Editing a minibinder against K structural protein

The target is K structural protein: MILAQTTEQFGSDDQSWLGSAHGTDATETIALDTSTFTPATHYPAGYFKSGIPLGRITAGGKYGPYSDTATDGRQTLVGFLFAAVKAPTDNTRDPAAALLTHGKVRESRLPVAVDAAGRTDVAGSIRFV

The starting minibinder is: SEAEEDIYRAFLRIRRRFLANGGRYSRRARLSFEVLREMFSEEEFLAARRRFLRENRSPEDREFRRVLRAQ

This is the structural model for those sequences.
Amino acid sequence: MILAQTTEQFGSDDQSWLGSAHGTDATETIALDTSTFTPATHYPAGYFKSGIPLGRITAGGKYGPYSDTATDGRQTLVGFLFAAVKAPTDNTRDPAAALLTHGKVRESRLPVAVDAAGRTDVAGSIRFV
Amino acid sequence: SEAEEDIYRAFLRIRRRFLANGGRYSRRARLSFEVLREMFSEEEFLAARRRFLRENRSPEDREFRRVLRAQ
Repeated sequence: MILAQTTEQFGSDDQSWLGSAHGTDATETIALDTSTFTPATHYPAGYFKSGIPLGRITAGGKYGPYSDTATDGRQTLVGFLFAAVKAPTDNTRDPAAALLTHGKVRESRLPVAVDAAGRTDVAGSIRFV
Repeated sequence: SEAEEDIYRAFLRIRRRFLANGGRYSRRARLSFEVLREMFSEEEFLAARRRFLRENRSPEDREFRRVLRAQ
């Protein structure tokens, strides 16, 4: 298989949650753990929506959706999915993605809201506007 | 209120990081409180603080309570 997991741009994906270009050239390459996502919430159109808040899963170091109530490491907000990623039809496949860790984020434009606890996790690196 | 509950859960998160940092008031903790003060009204913040201080009285939280009272 040729590098099918590279980040793809989808014409319907809405990046209006990005508040500035700041930090967008310093994203980190990560792997998404597809099994931790909810299709109807995170990829109803067949792609992981950019702006999904992400946490790092301690076992194995892949990333899944931030959740304050998680116990696998995702209870700590680390950053945001920078660009949309094609969702695999087989949820055992874990695609590559870009993680935004610094910059400005428009909270009201995020595809999934971030609670106050999550915002404190990224205090000093992400400014919410 | 919903805002008060949101702030309260944030205090729990800040406390966890505080304890993991050896009970030391860090730059991360200071910035976290600044985020909360920007996000919520003073009234909402103080209501959550009163509740937290009332409900979290264990001895291991003494230093965190001192830090929180100063906010």

All structures and binding effects described here are computed predictions, not laboratory measurements.

Trial 1 makes R17E in the binder's first helix, where the arginine hydrogen-bonds to and rests against target T120 and forms a salt bridge with target D121. Predicted affinity decreases sharply. The model finds no reliable bound arrangement, plausibly because glutamate puts a negative charge beside D121.

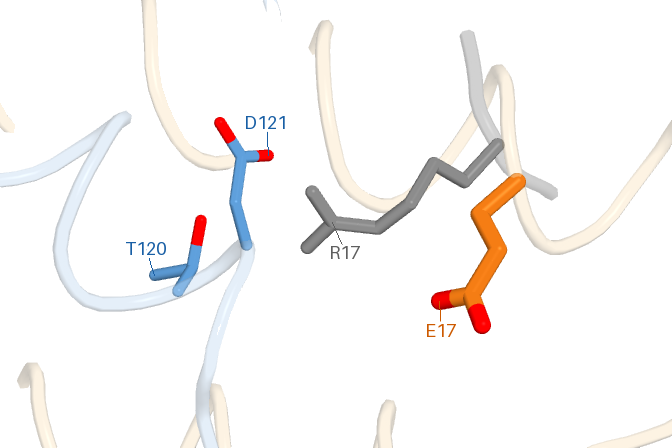
R17E beside target T120 and D121, with the old side chain gray, the new one orange and target residues blue. These views use one predicted model apiece and draw its polar contacts as dashes; the description keeps to bonds found in a majority of the models.

Trial 2 makes L36S in the second helix, replacing a leucine that lies against target T120. By the model, this variant is far less likely to bind. Its placement is uncertain; small, polar serine probably cannot cover the threonine's methyl group as leucine can.

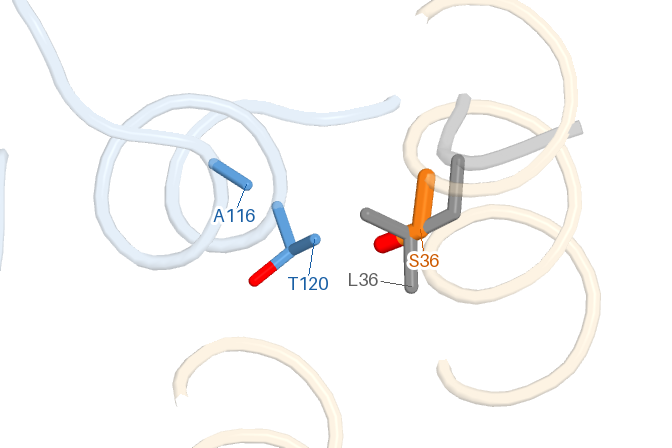
L36S, overlaid on the earlier pose, near target A116 and T120.

Trial 3 pairs R13M with F40Y. Binder R13, in the first helix, has many target partners: salt bridges to D68 and D121, hydrogen bonds to Y66 and the Q75 backbone, and packing against A117 and D121. Binder F40, in a loop, touches target A116. The pair is inferior by the score. No dependable complex emerges, and although losing arginine's polar network is a likely cause, the two edits cannot be separated.

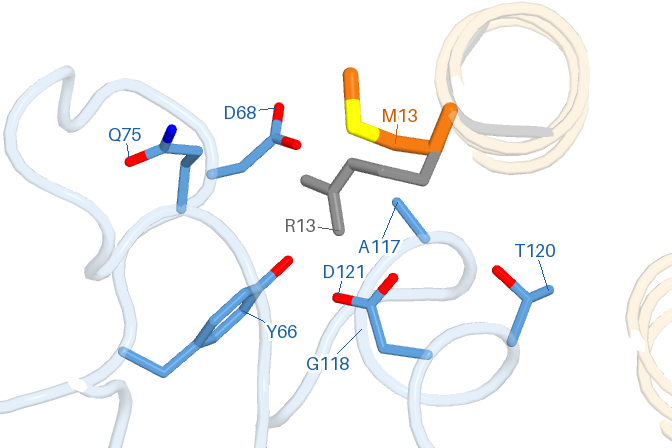
R13M, overlaid on the earlier pose, among target Y66, D68, Q75, A117 and D121.

Trial 4 tests D6L. This first-helix aspartate contacts target A116 and hydrogen-bonds to its backbone, while sitting near the like charge of target D115. Predicted affinity decreases greatly. The binder has no convincing placement, suggesting that the hydrogen bond matters more than relief from repulsion.

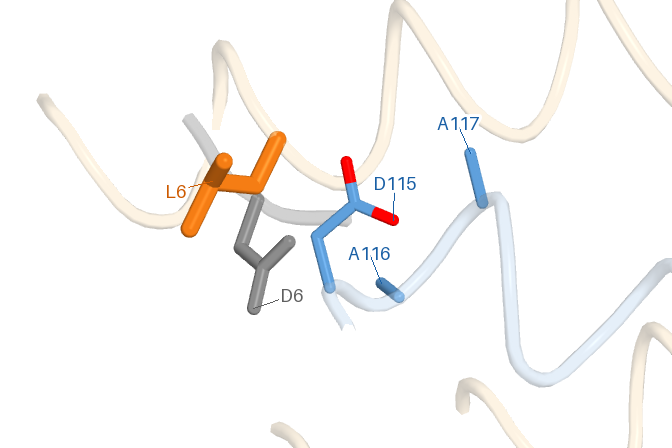
D6L near target D115, A116 and A117.

Trial 5 makes L36F, again changing the leucine against target T120. The result is far inferior by the score, and its binding geometry is unresolved. Since both serine and phenylalanine fare badly, the site seems to suit a medium-sized aliphatic side chain.

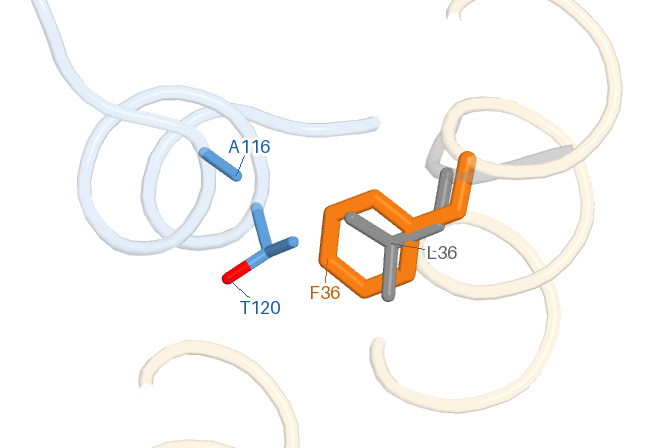
L36F, overlaid on the earlier pose, near target A116 and T120.

Trial 6 introduces V35W where the second helix meets target R119. The model rates binding as much less likely. It cannot settle on a complex, perhaps because the indole ring needs more room than the facing helices allow.

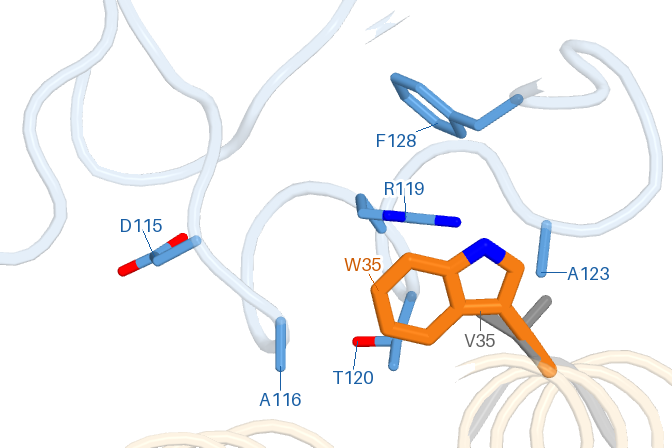
V35W, overlaid on the earlier pose, near target R119, T120 and A123.

Trial 7 combines R28Q and S32G in the second helix. Binder R28 hydrogen-bonds to the backbone of target D121, while binder S32 touches target T120 and bonds to its backbone. Predicted affinity increases, and both edits are carried forward. Q28 hydrogen-bonds to the target backbone at T120, D121 and A123, whereas G32 only grazes T120 and A123. Binder R17 loses its T120 contacts. Glutamine's amide may suit the exposed backbone at the end of the target helix, with glycine making room, but neither edit is tested alone.

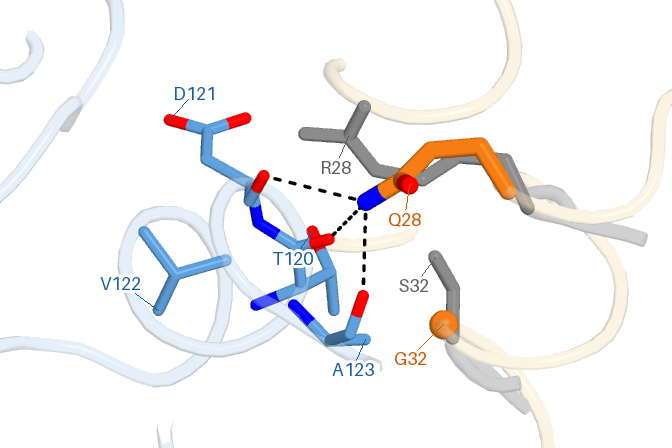
R28Q and S32G beside target T120, D121, V122 and A123.

Trial 8 applies R9W and R17N to this new best design so far. In the first helix, R9 now only brushes target D68 and A117, and R17 retains its salt bridge to target D121. By the score, the variant is far inferior. It has no trustworthy docked position, which could reflect the missing salt bridge, tryptophan's bulk, or both.

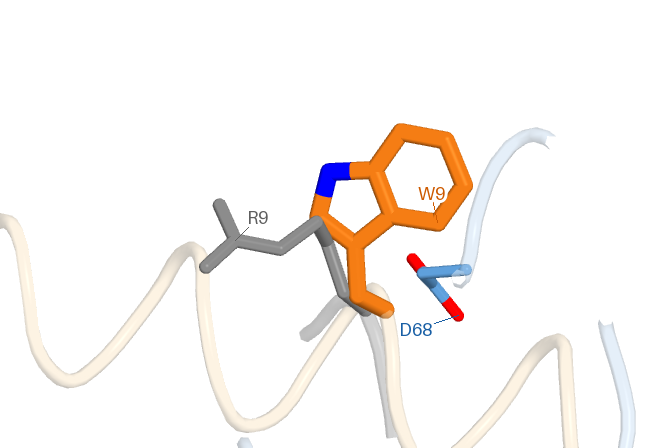
R9W near target D68.

Trial 9 makes M39V, changing a second-helix methionine that lies across target A116 and R119. A large decrease in predicted affinity follows. The interface cannot be modelled reliably; short, branched valine probably lacks methionine's reach and is also less favorable in a helix.

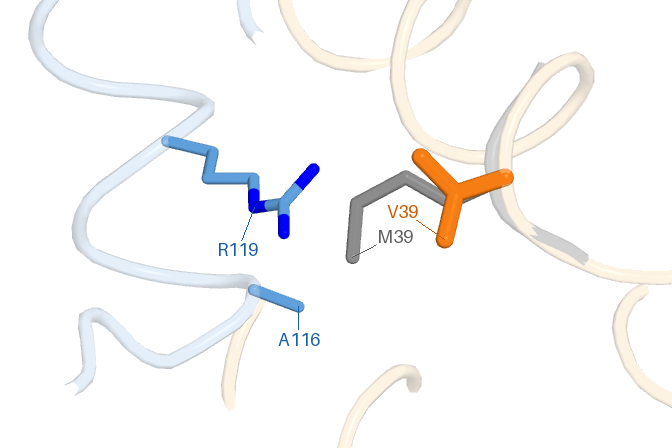
M39V, overlaid on the earlier pose, near target A116 and R119.

Trial 10 joins A10L with R17T. Binder A10, in the first helix, nestles against target A116 and A117, and binder R17 pairs with target D121. Binding is far less likely by the model, which leaves the binder's position in doubt. Leucine may crowd a tight spot, and threonine cannot supply a positive charge, so either could be responsible.

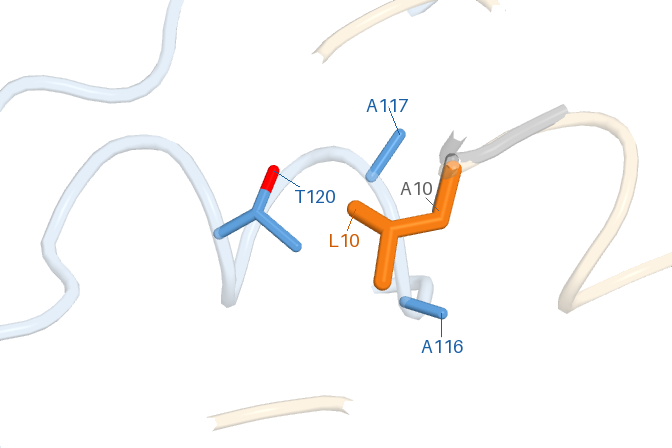
A10L, overlaid on the earlier pose, near target A116, A117 and T120.

Trial 11 makes A29I at a second-helix position with no consistent target contact. It is superior by the score and joins the best design so far. Isoleucine makes no lasting contact either, so the interface contacts do not explain the gain.

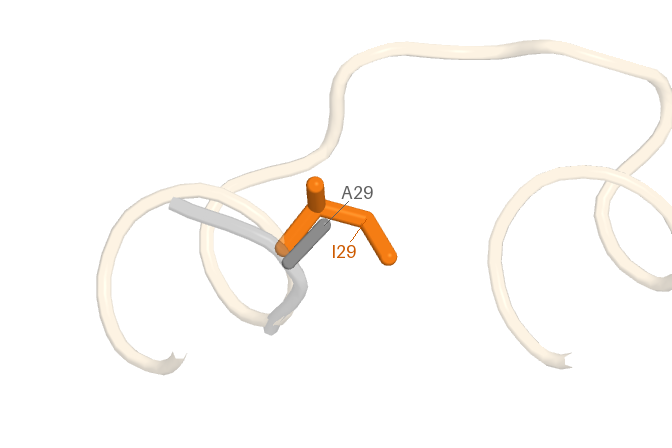
A29I, with no target residue close enough to draw.

Trial 12 combines A10W and L31W. Binder A10 sits against target A116 and A117, and L31, in the second helix, against target A123. Predicted affinity decreases steeply, with no well-defined complex. Both trials that enlarge A10 fare badly, consistent with limited space there, though each includes another edit.

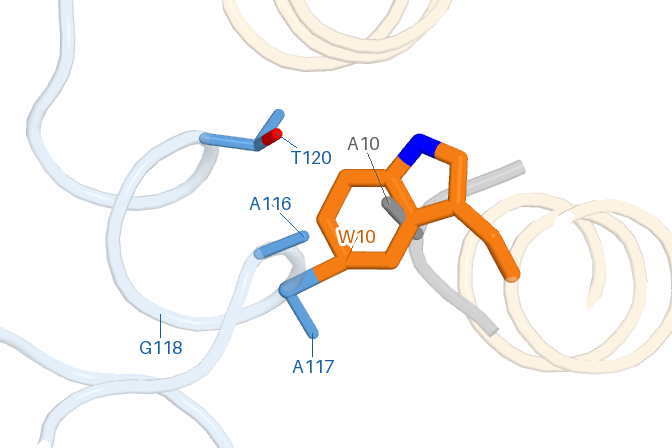
A10W near target A116, A117, G118 and T120.

Trial 13 tests D6M. The binder's aspartate still touches target A116 and bonds to its backbone, close to target D115. This variant is less likely to bind, by the model. Methionine only skims A116, and binder R13 loses its hydrogen bond to target Y66. Like leucine, methionine lacks a side-chain oxygen to accept the backbone hydrogen bond, which may explain the loss.

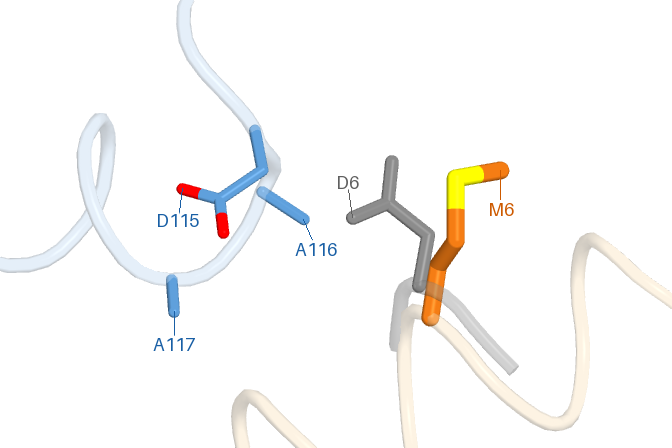
D6M near target D115, A116 and A117.

Trial 14 makes D6E at the same contact with target A116. Predicted affinity is essentially unchanged, and D6 stays. Glutamate preserves the hydrogen bond and packing without the close approach to target D115, while binder V35 loses a contact with target A123. Either carboxylate appears able to serve here.

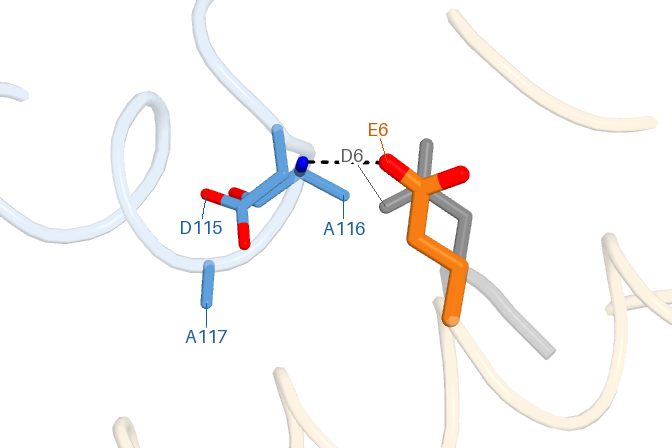
D6E near target D115, A116 and A117.

Trial 15 tries D6V, again replacing the aspartate bonded to target A116. The design is far inferior by the score. Valine scarcely reaches A116, and binder A10 loses that contact too. Binder V35 trades target R119 and A123 for T120. Removing the polar anchor may let both helices shift.

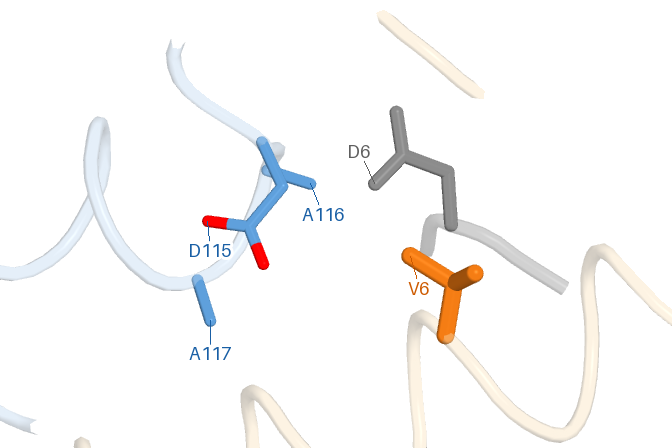
D6V near target D115, A116 and A117.

Trial 16 couples D6N with R16Y in the first helix. Binder D6 holds the target A116 backbone, and R16 lightly contacts target Q75 and T76. The model makes this variant much less likely to bind. N6 retains only a glancing contact with A116, as does Y16 with T76. A neutral amide may be a poor substitute for the carboxylate, but the tyrosine could also contribute.

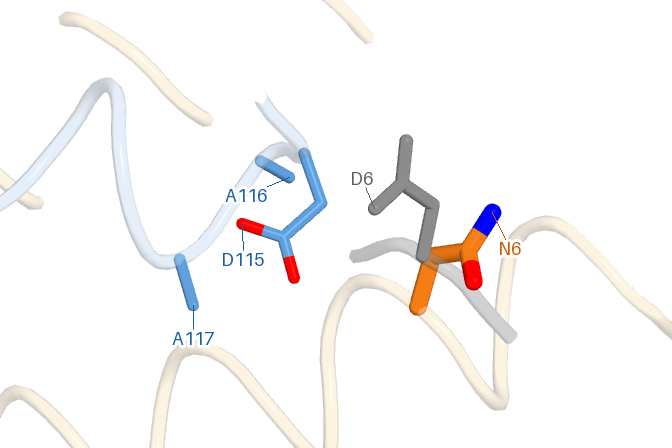
D6N near target D115, A116 and A117.

Trial 17 makes R13H. The arginine currently hydrogen-bonds to target Y66 and the Q75 backbone, lies against A117 and D121, and forms a salt bridge with D121. Predicted affinity increases, and the edit is kept. Histidine fits against target Y66, A117 and D121 and hydrogen-bonds to D68 and D121. Binder R16 and R17 gain hydrogen bonds to the target backbone at Q75 and D121, respectively, and binder V35 gains contact with target T120. Binder D6 loses both its hold on target A116 and its proximity to D115. The compact ring probably fits this site while retaining polar bonding that methionine cannot offer.

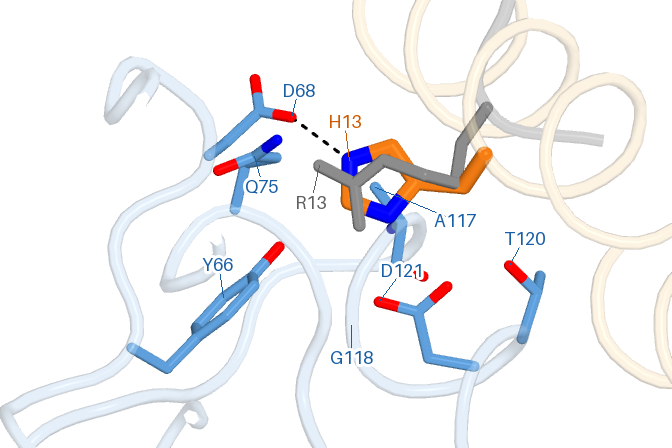
R13H among target Y66, D68, Q75, A117 and D121.

Trial 18 makes F40A in the loop residue resting on target A116. By the score, it is inferior to the best design so far. Alanine has no persistent target contact. Binder D6 and A10 regain contact with A116, but binder R9 loses a salt bridge to target D68, H13 its packing against Y66, and R16 its bond to Q75. The phenyl ring may help set the binder's overall position.

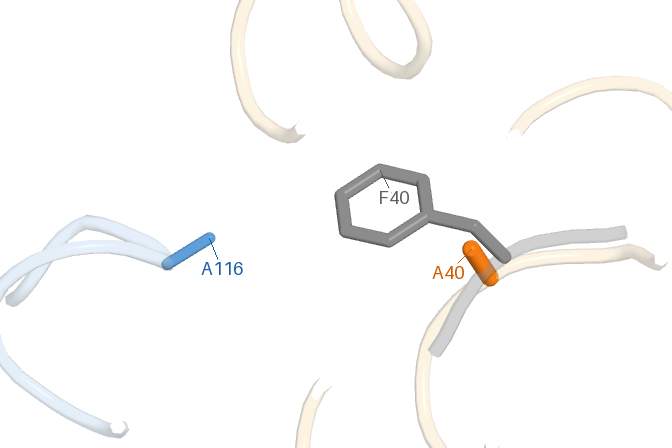
F40A near target A116.

The best design overall carries R13H, R28Q, A29I and S32G. It is far superior to the start by the score, and its interface is confidently predicted. Its sequence is: SEAEEDIYRAFLHIRRRFLANGGRYSRQIRLGFEVLREMFSEEEFLAARRRFLRENRSPEDREFRRVLRAQ

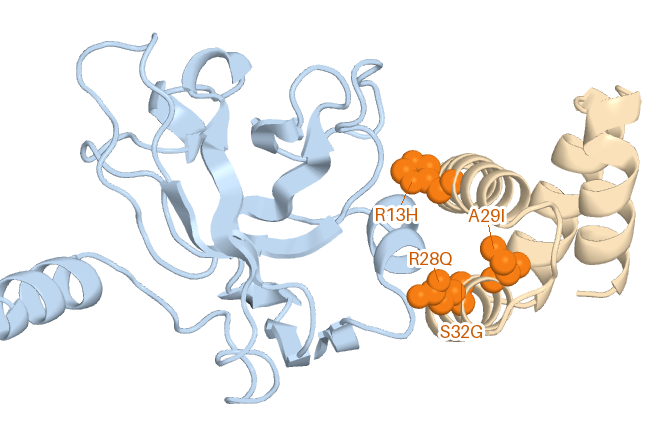
The final complex, with the target pale blue, the binder pale orange and side chains that differ from the start as orange spheres.

The predictions favor a binder that covers the target helix from A116 to V122 with closely fitted nonpolar side chains. Binder A10 meets target A117, I14 and L36 meet T120, V35 meets R119 and T120, M39 spans A116 and R119, and F40 covers A116. Just past the helix, binder L31 meets target A123. Size appears important: medium aliphatic at 36, long at 39, bulky at 40, no tryptophan at 35, and probably small at 10.

Around this patch, the predictions favor polar partners for the target's acids and backbone: histidine at binder position 13 between target D68 and D121, supported by arginines at 9, 16 and 17. They also favor Q28 with G32, and I29, although none of these keeps a steady contact in the final complex. The changes they discourage include a negative charge at 17 and a hydrophobic replacement for the carboxylate at 6, though position 6 is only tested while arginine occupies 13.